The target is L-rhamnose mutarotase from Cohnella, an enzyme that interconverts the α and β forms of the sugar L-rhamnose.

Target sequence, possibly one domain of the protein: MKRHAYRMSVKKGCEEIYIKHHEQVLPGLLQALKESGIRNYSIFMDGTDLFAYMECDDIDGAWAYVRSHPANEEWSILLTPIMALVDSKDVEPRMKPMKEVFRLDDE

The site combines helical target residues, among them E16, I17 and much of the stretch from E73 to I82, with loop residues that include K11 to C14, L85 and D90 to E92.

The starting design is an 88-residue minibinder: GFDFFDDDPELKELAEKADNAEDDEEQVEYLLKIYKVLYKRFVENPEKYLTDPKSARESLDLLRVYRRAKKLIPGLTKKDVLAYVRSD

Structure prediction before any mutation:
């Protein structure tokens, strides 16, 4: 399965609110993510910096599905106020792709 | 009703006007005014309004107000609401 990593940022002072929202992610969003084919999705935080990791064979198709899903619109209403980088055209938090530079291989 | 604003005089007044609206168009107008107040608090002034532990619960009010407005106007989008918030 292909691997993907992204950077995001929260606004300064919004770190705890970000954590709190992820304790009870909207059930509809959880279902949409599972239906999209995304697996092993983790988000790590260091100060205001966020690092997302996930696995998906068709990541562009998965994001298109999630972004069109009504649950994602509701989720972005919750998150857009606290995110530092927002795509003003789509009013979505901006995720910056990261290059994979190493993976330990069992061969 | 909009009883989740009972301890906020500015929002309570707008919520009462939304509750007393004559039609859906008038109710949506007051809902968008409430959304604009909440947006300016939580998005434009997060250091003042989002550092209190109770603020996590209060920030859900943005979603609650959005949901009510969208029930009245199903075609309403976040882009429409953001355009309203940014208008004078």
């Amino acid at each position: 399965m292909k691997r993907h990593a992204y950077r995001m940022s929260v606004k300064k002072g919004c770190e705890e609110i970000y954590i709190k929202h992820h304790e009870q992610v909207l059930p509809g969003l959880l279902q949409a993510l599972k239906e999209s084919g995304i697996r092993n999705y983790s988000i790590f935080m260091d100060g205001t910096d966020l690092f997302a990791y996930m696995e998906c064979d068709d990541i562009d198709g998965a994001w298109a599905y999630v972004r069109s899903h009504p649950a994602n619109e509701e989720w972005s209403i919750l998150l857009t106020p606290i995110m530092a980088l927002v795509d003003s055209k789509d009013v979505e938090p901006r995720m910056k792709p990261m290059k994979e530079v190493f993976r330990l291989d069992d061969e | 009703g909009f009883d989740f604003f009972d301890d906020d005089p500015e929002l309570k007044e707008l919520a009462e006007k939304a509750d007393n609206a004559e039609d859906d168009e008038e109710q949506v107008e007051y809902l968008l005014k409430i959304y604009k107040v909440l947006y300016k608090r939580f998005v434009e002034n997060p250091e003042k309004y989002l550092t209190d532990p109770k603020s996590a619960r209060e920030s859900l009010d943005l979603l609650r107000v959005y949901r009510r407005a969208k029930k009245l106007i199903p075609g309403l989008t976040k882009k429409d609401v953001l355009a309203y918030v940014r208008s004078d």

All structures and effects on binding here come from structure prediction, so they are presumably reasonable guesses, and none has been measured. Each mutant is made from the template, the best design so far, and compared with it. The first template is the starting design, which has no reliable placement on the target.

## Mutant 1

What happens when the binder takes F to W at position 42, L to Y at position 63 and K to T at position 78?

Together they are expected to hurt. They lie in helices 2, 4 and 5, respectively. Neither template nor mutant docks convincingly, so no contacts explain the result.

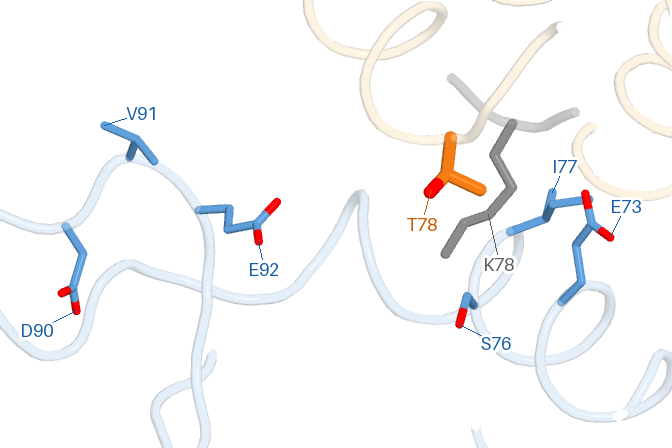
K to T at binder position 78 with target E73, S76 and I77, showing the old side chain in gray, the new in orange and target residues in blue. Only one of the repeated predictions is pictured each time, with dashes for its possible hydrogen bonds; the text follows the consensus of the predictions, so the two can differ.

## Mutant 2

What does K to L at position 78 do alone?

It is expected to make little difference, and the template stays. Unlike the lysine, the leucine in helix 5 can be placed: it rests against target E73, S76 and I77 and makes a backbone hydrogen bond to E73. A definable pose need not mean stronger predicted binding.

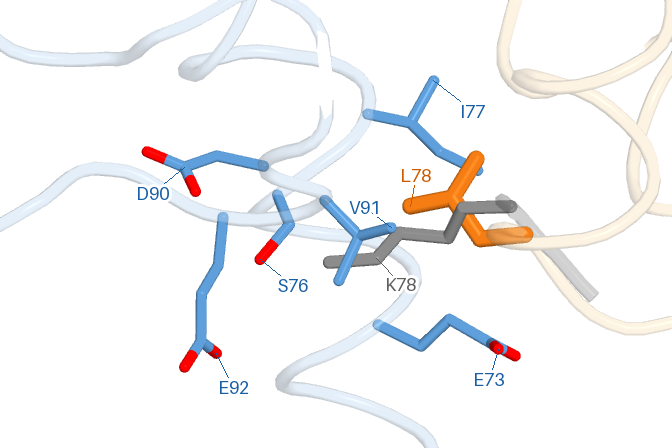
K to L at binder position 78, with target E73, S76 and I77.

## Mutant 3

How does the binder fare with A to E at position 56 and K to F at position 70?

The pair is expected to hurt. Both mutations make helix 4 more negative, which might be unwelcome near the target's acidic residues, but neither design has a dependable pose to check this against.

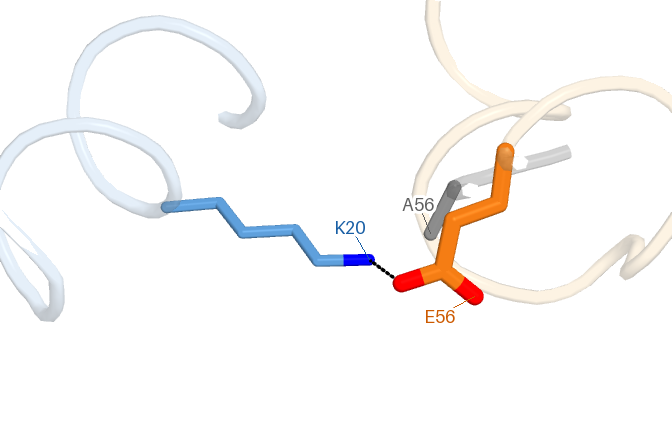
A to E at binder position 56, with target K20 and the old binder laid onto the new pose.

## Mutant 4

What follows from L to K at position 63?

This mutation is expected to hurt. It replaces a hydrophobic side chain in helix 4 with a flexible, charged one. The position may prefer a nonpolar residue, though the docking is uncertain before and after.

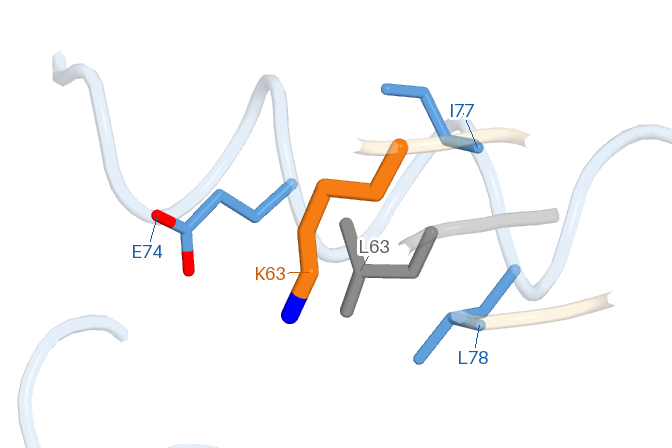
L to K at binder position 63, with target E74, I77 and L78.

## Mutant 5

What comes of V to I at position 43, R to I at position 67 and L to I at position 82?

The isoleucines are expected to hurt as a set. Helix 4 loses a positive charge, while helices 2 and 5 have hydrophobic side chains reshaped. With the binder still unplaced, the cause stays open.

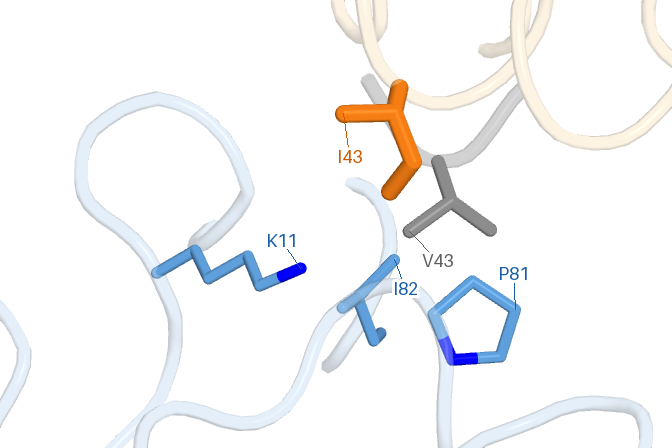
V to I at binder position 43, with target K11, P81 and I82 and the old binder laid onto the new pose.

## Mutant 6

How do E to R at position 47, L to S at position 62 and Y to E at position 66 play out?

They are expected to hurt. A charge reverses in helix 3, and helix 4 trades bulky side chains for more polar ones. Lost hydrophobic surface is a possible reason, but there are no trustworthy contacts to support it.

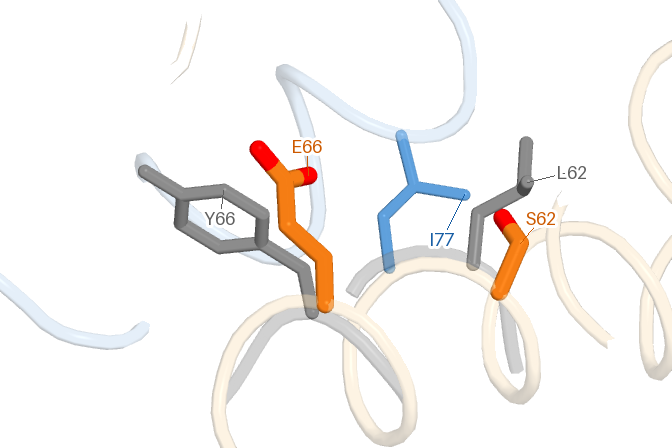
Y to E at binder position 66 and L to S at position 62, with target I77 and the old binder laid onto the new pose.

## Mutant 7

What about Y to L at position 66 with K to H at position 79?

This combination is expected to hurt, so the starting design remains the template. Helix 4 loses an aromatic ring and helix 5 most of a positive charge. No settled pose shows which matters.

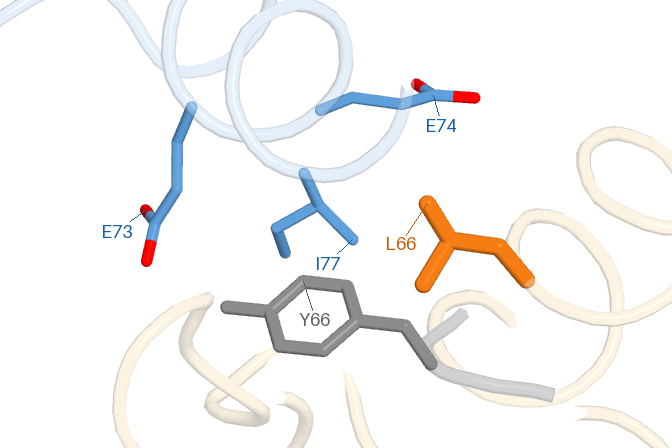
Y to L at binder position 66, with target E73, E74 and I77.

## Mutant 8

What results from Y to F at position 66 and K to S at position 78?

The pair is expected to help, and both mutations enter the template. The previously unplaced binder now has a defined pose. Binder F66 and S78 both lie against target E73 and I77, and S78 makes a backbone hydrogen bond to E73.

Dropping the tyrosine hydroxyl plausibly suits the hydrophobic target I77, while a small serine may let helix 5 approach closely. Neither mutation appears alone, so the credit cannot be divided.

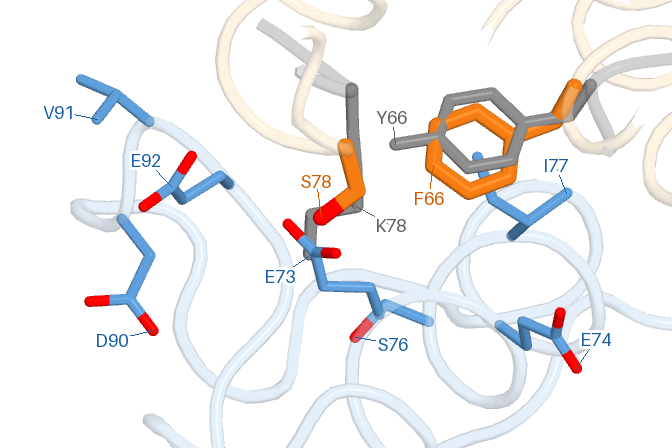
K to S at binder position 78 and Y to F at position 66, with target E73, E74, S76 and I77.

## Mutant 9

How does this template respond to L to Y at position 50, L to V at position 63 and S to A at position 78?

These mutations are expected to hurt, and they are dropped. In the template, binder L50 meets target C14 and I17, binder L63 meets target E74 and L78, and binder S78 sits by target E73 and I77. The mutant has no clear pose. Reshaping these contacts may spoil the fit, though no single culprit emerges.

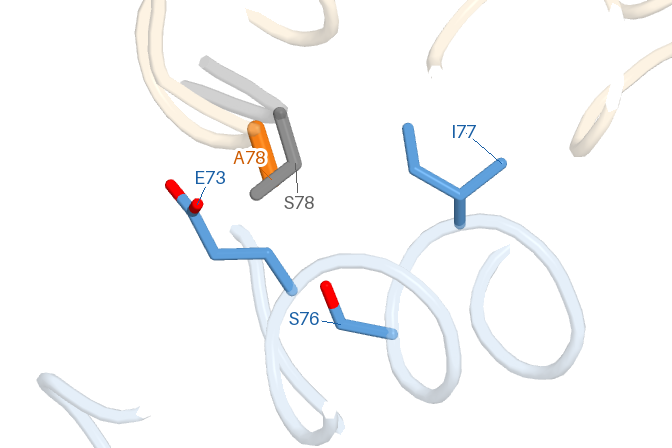
S to A at binder position 78, with target E73, S76 and I77.

## Mutant 10

What is the effect of Y to P at position 35, L to M at position 62 and K to E at position 71?

The set is expected to hurt badly, and the docking becomes uncertain. Beforehand, binder Y35 touches target I77 and binder L62 touches target P81, while binder K71 has no consistent partner. Proline is a natural suspect, since it removes a ring and can disrupt helix 2, but its effect is not isolated.

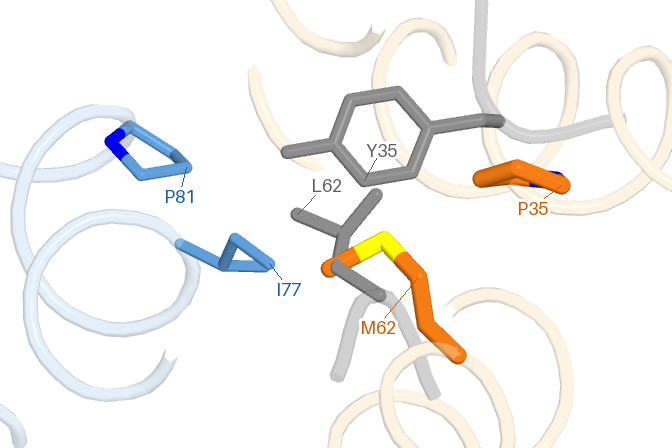
L to M at binder position 62 and Y to P at position 35, with target I77 and P81.

## Mutant 11

What does K to R at position 79 bring?

Arginine is expected to help, and it is carried forward. The lysine in helix 5 has no lasting contact, whereas R79 leans on target V91 and forms a salt bridge with target E92. Both side chains are positive, so arginine's longer reach and broad guanidinium group probably make the difference. The gain comes even though binder S78 loses its backbone hydrogen bond to target E73.

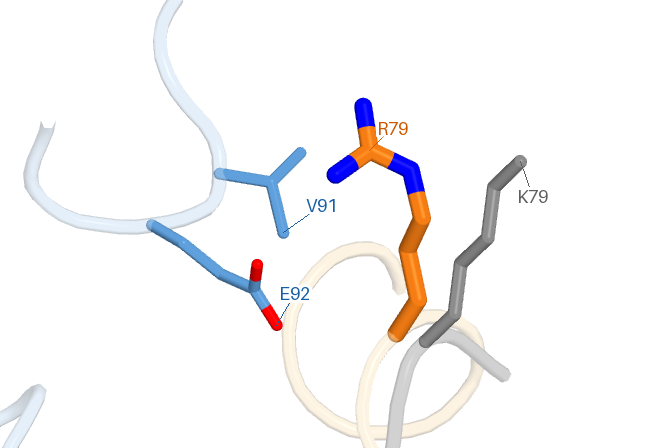
K to R at binder position 79, with target V91 and E92.

## Mutant 12

And R to P at position 79?

It is expected to hurt severely, so R79 stays. Proline keeps neither the contact with target V91 nor the salt bridge with target E92. Lacking a backbone amide hydrogen, it may also disturb helix 5.

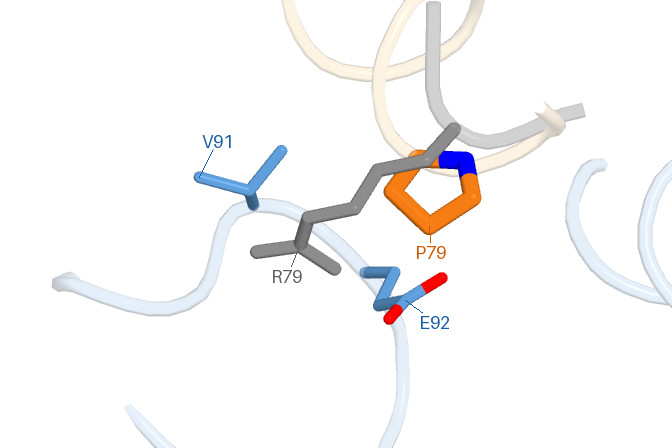
R to P at binder position 79, with target V91 and E92.

## Mutant 13

Where do L to F at position 50, K to H at position 70 and S to T at position 78 lead?

They are expected to hurt a great deal, leaving no credible pose. In the template, binder L50 contacts target I17, binder K70 forms a salt bridge with target E73, and binder S78 fits against target E73 and I77. A mostly neutral histidine would weaken that bridge, and the bulkier residues at 50 and 78 could crowd their partners. Any of these might contribute.

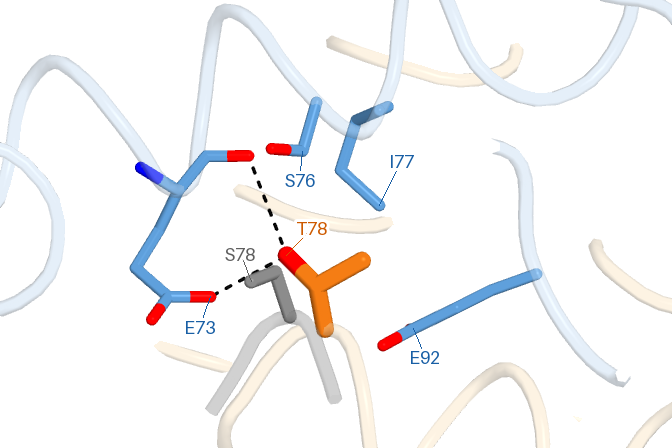
S to T at binder position 78, with target E73, S76, I77 and E92.

## Mutant 14

What happens with F to R at position 66?

This single mutation is expected to hurt greatly. The template's ring lies across target E73, E74 and I77, while the arginine mutant cannot be placed reliably. Nearby glutamates might seem to invite a positive charge, but their methylene groups and I77 apparently form a surface better suited to a nonpolar ring.

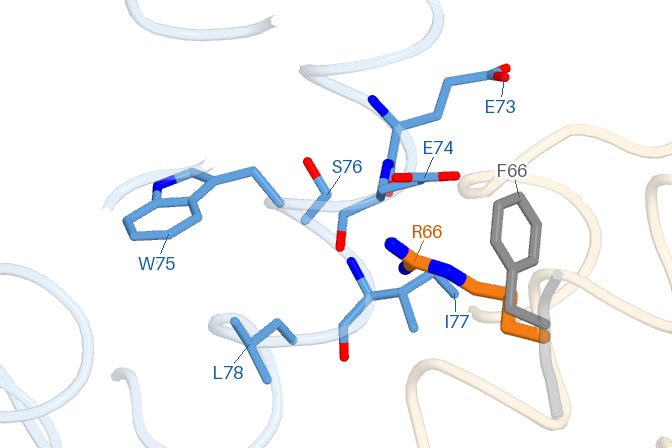
F to R at binder position 66, with target E73 to L78 and the mutant laid onto the earlier design's pose.

## Mutant 15

How do Y to M at position 39, R to E at position 79 and V to I at position 81 turn out?

Combined, they are expected to hurt heavily, and the defined pose is lost. In the template, binder Y39 rests on target P81 and binder V81 on target I77. Glutamate at 79 would turn the attraction to target E92 into repulsion, a plausible cause that cannot be separated from the other mutations.

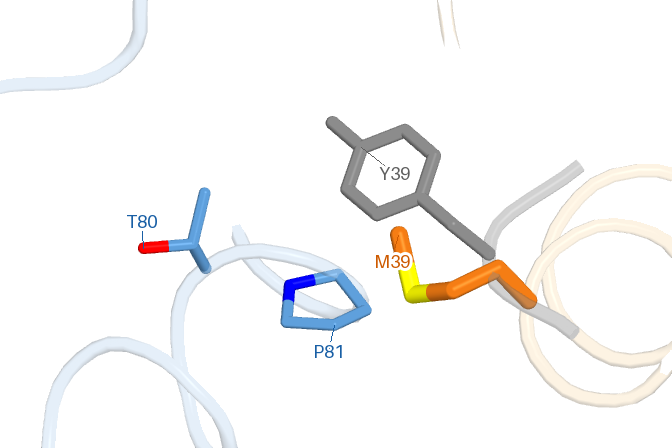
Y to M at binder position 39, with target T80 and P81.

## Mutant 16

What does L to M at position 62 do by itself?

Methionine is expected to help, and it joins the template. The leucine sits against target P81, whereas M62 only grazes target I77. Elsewhere, binder A83 gains contact with target V91. The local contacts do not explain the gain, although a flexible side chain might let the helices settle differently. The result suggests that the trouble in mutant 10 comes from its other mutations.

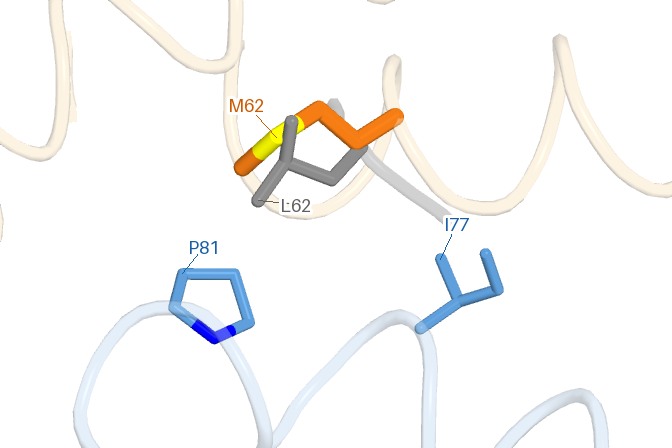
L to M at binder position 62, with target I77 and P81.

## Mutant 17

What follows from Y to F at position 35 and V to A at position 85?

Both are kept, because the pair is expected to help. Position 35 touches target I77 with either ring, and position 85 has no regular partner before or after. The differences appear elsewhere in helix 5: binder R79 adds a salt bridge with target D90 and close contact with target E92, and binder L82 reaches target V91. Binder V81 and A83 lose touch with target I77 and V91, respectively. The benefit may be indirect, through a shift of this helix.

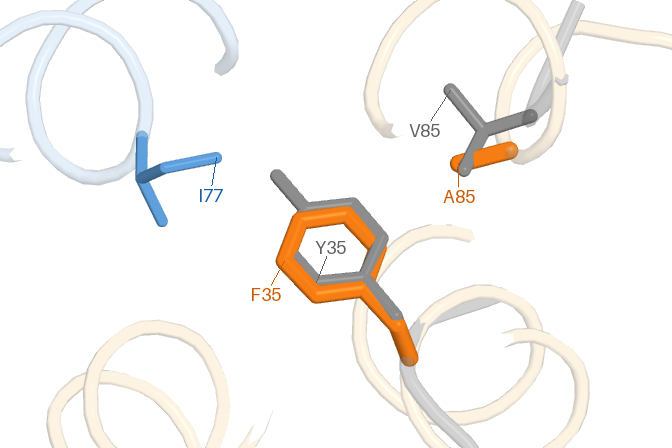
Y to F at binder position 35 and V to A at position 85, with target I77.

## Mutant 18

What comes of F to Y at position 35, Y to F at position 39 and V to S at position 43?

These helix 2 mutations are expected to help, and all are carried forward. The restored Y35 stays against target I77 and adds a hydrogen bond to its backbone, which a phenylalanine side chain cannot supply. Binder F39 keeps the contact with target P81 and extends to target T80. Where binder V43 only brushes target K11 and P81, S43 makes a backbone hydrogen bond to K11 and settles against P81.

Binder V81, L82 and A83 gain contacts with target I77, E92 and V91, respectively, while binder F42 leaves target I17, P81 and I82. No one mutation can claim the improvement.

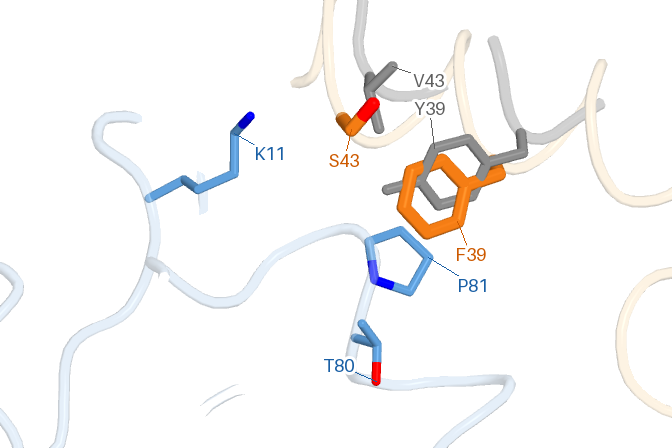
Y to F at binder position 39 and V to S at position 43, with target K11, T80 and P81.

## What the target wants

Mutant 18 is the best design overall and is predicted to bind far better than the start. It carries F39, S43, M62, F66, S78, R79 and A85, with position 35 back at its original tyrosine.

Its sequence: GFDFFDDDPELKELAEKADNAEDDEEQVEYLLKIYKVLFKRFSENPEKYLTDPKSARESLDMLRVFRRAKKLIPGLTSRDVLAYARSD

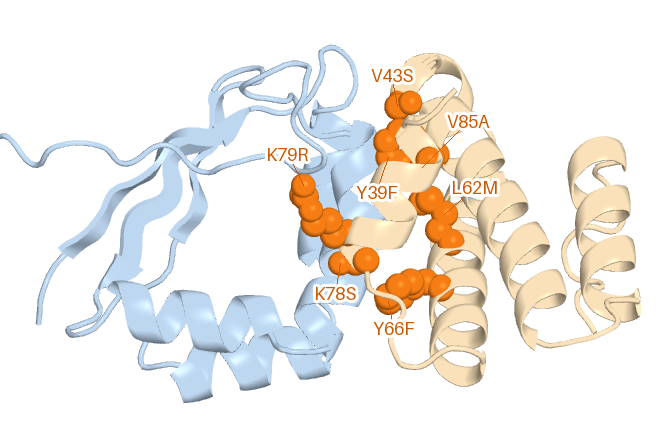
The whole final complex, with the target pale blue, the binder pale orange and side chains that differ from the start as orange spheres.

The predictions favor hydrophobic cover for the target's helical surface around I77 and P81. Binder Y35, F66 and V81 gather around target I77, binder F39 covers target T80 and P81, and binder L63 meets target E74 and L78. To one side, binder P46 and L50 cover target C14, E16 and I17. Small serines are favored at binder positions 43 and 78, with backbone hydrogen bonds to target K11 and E73, although each arrives alongside other mutations.

Positive charge is favored at particular places: binder R67 pairs with target E74, and binder K70 with target E73. Arginine is also preferred at binder position 79, beside the acidic loop, though its steady contact in the final model is with target V91 and the earlier salt bridges are less certain. Binder L82, A83 and R86 also line that loop, with R86 hydrogen bonding to the backbone of target V91.

The predictions argue against lysine at binder position 63, arginine at 66 and proline at 79, each expected to hurt alone. Proline at 35, glutamate at 79 and loss of the positive charge at 67 or 70 also look unfavorable, but that evidence comes only from combined mutations.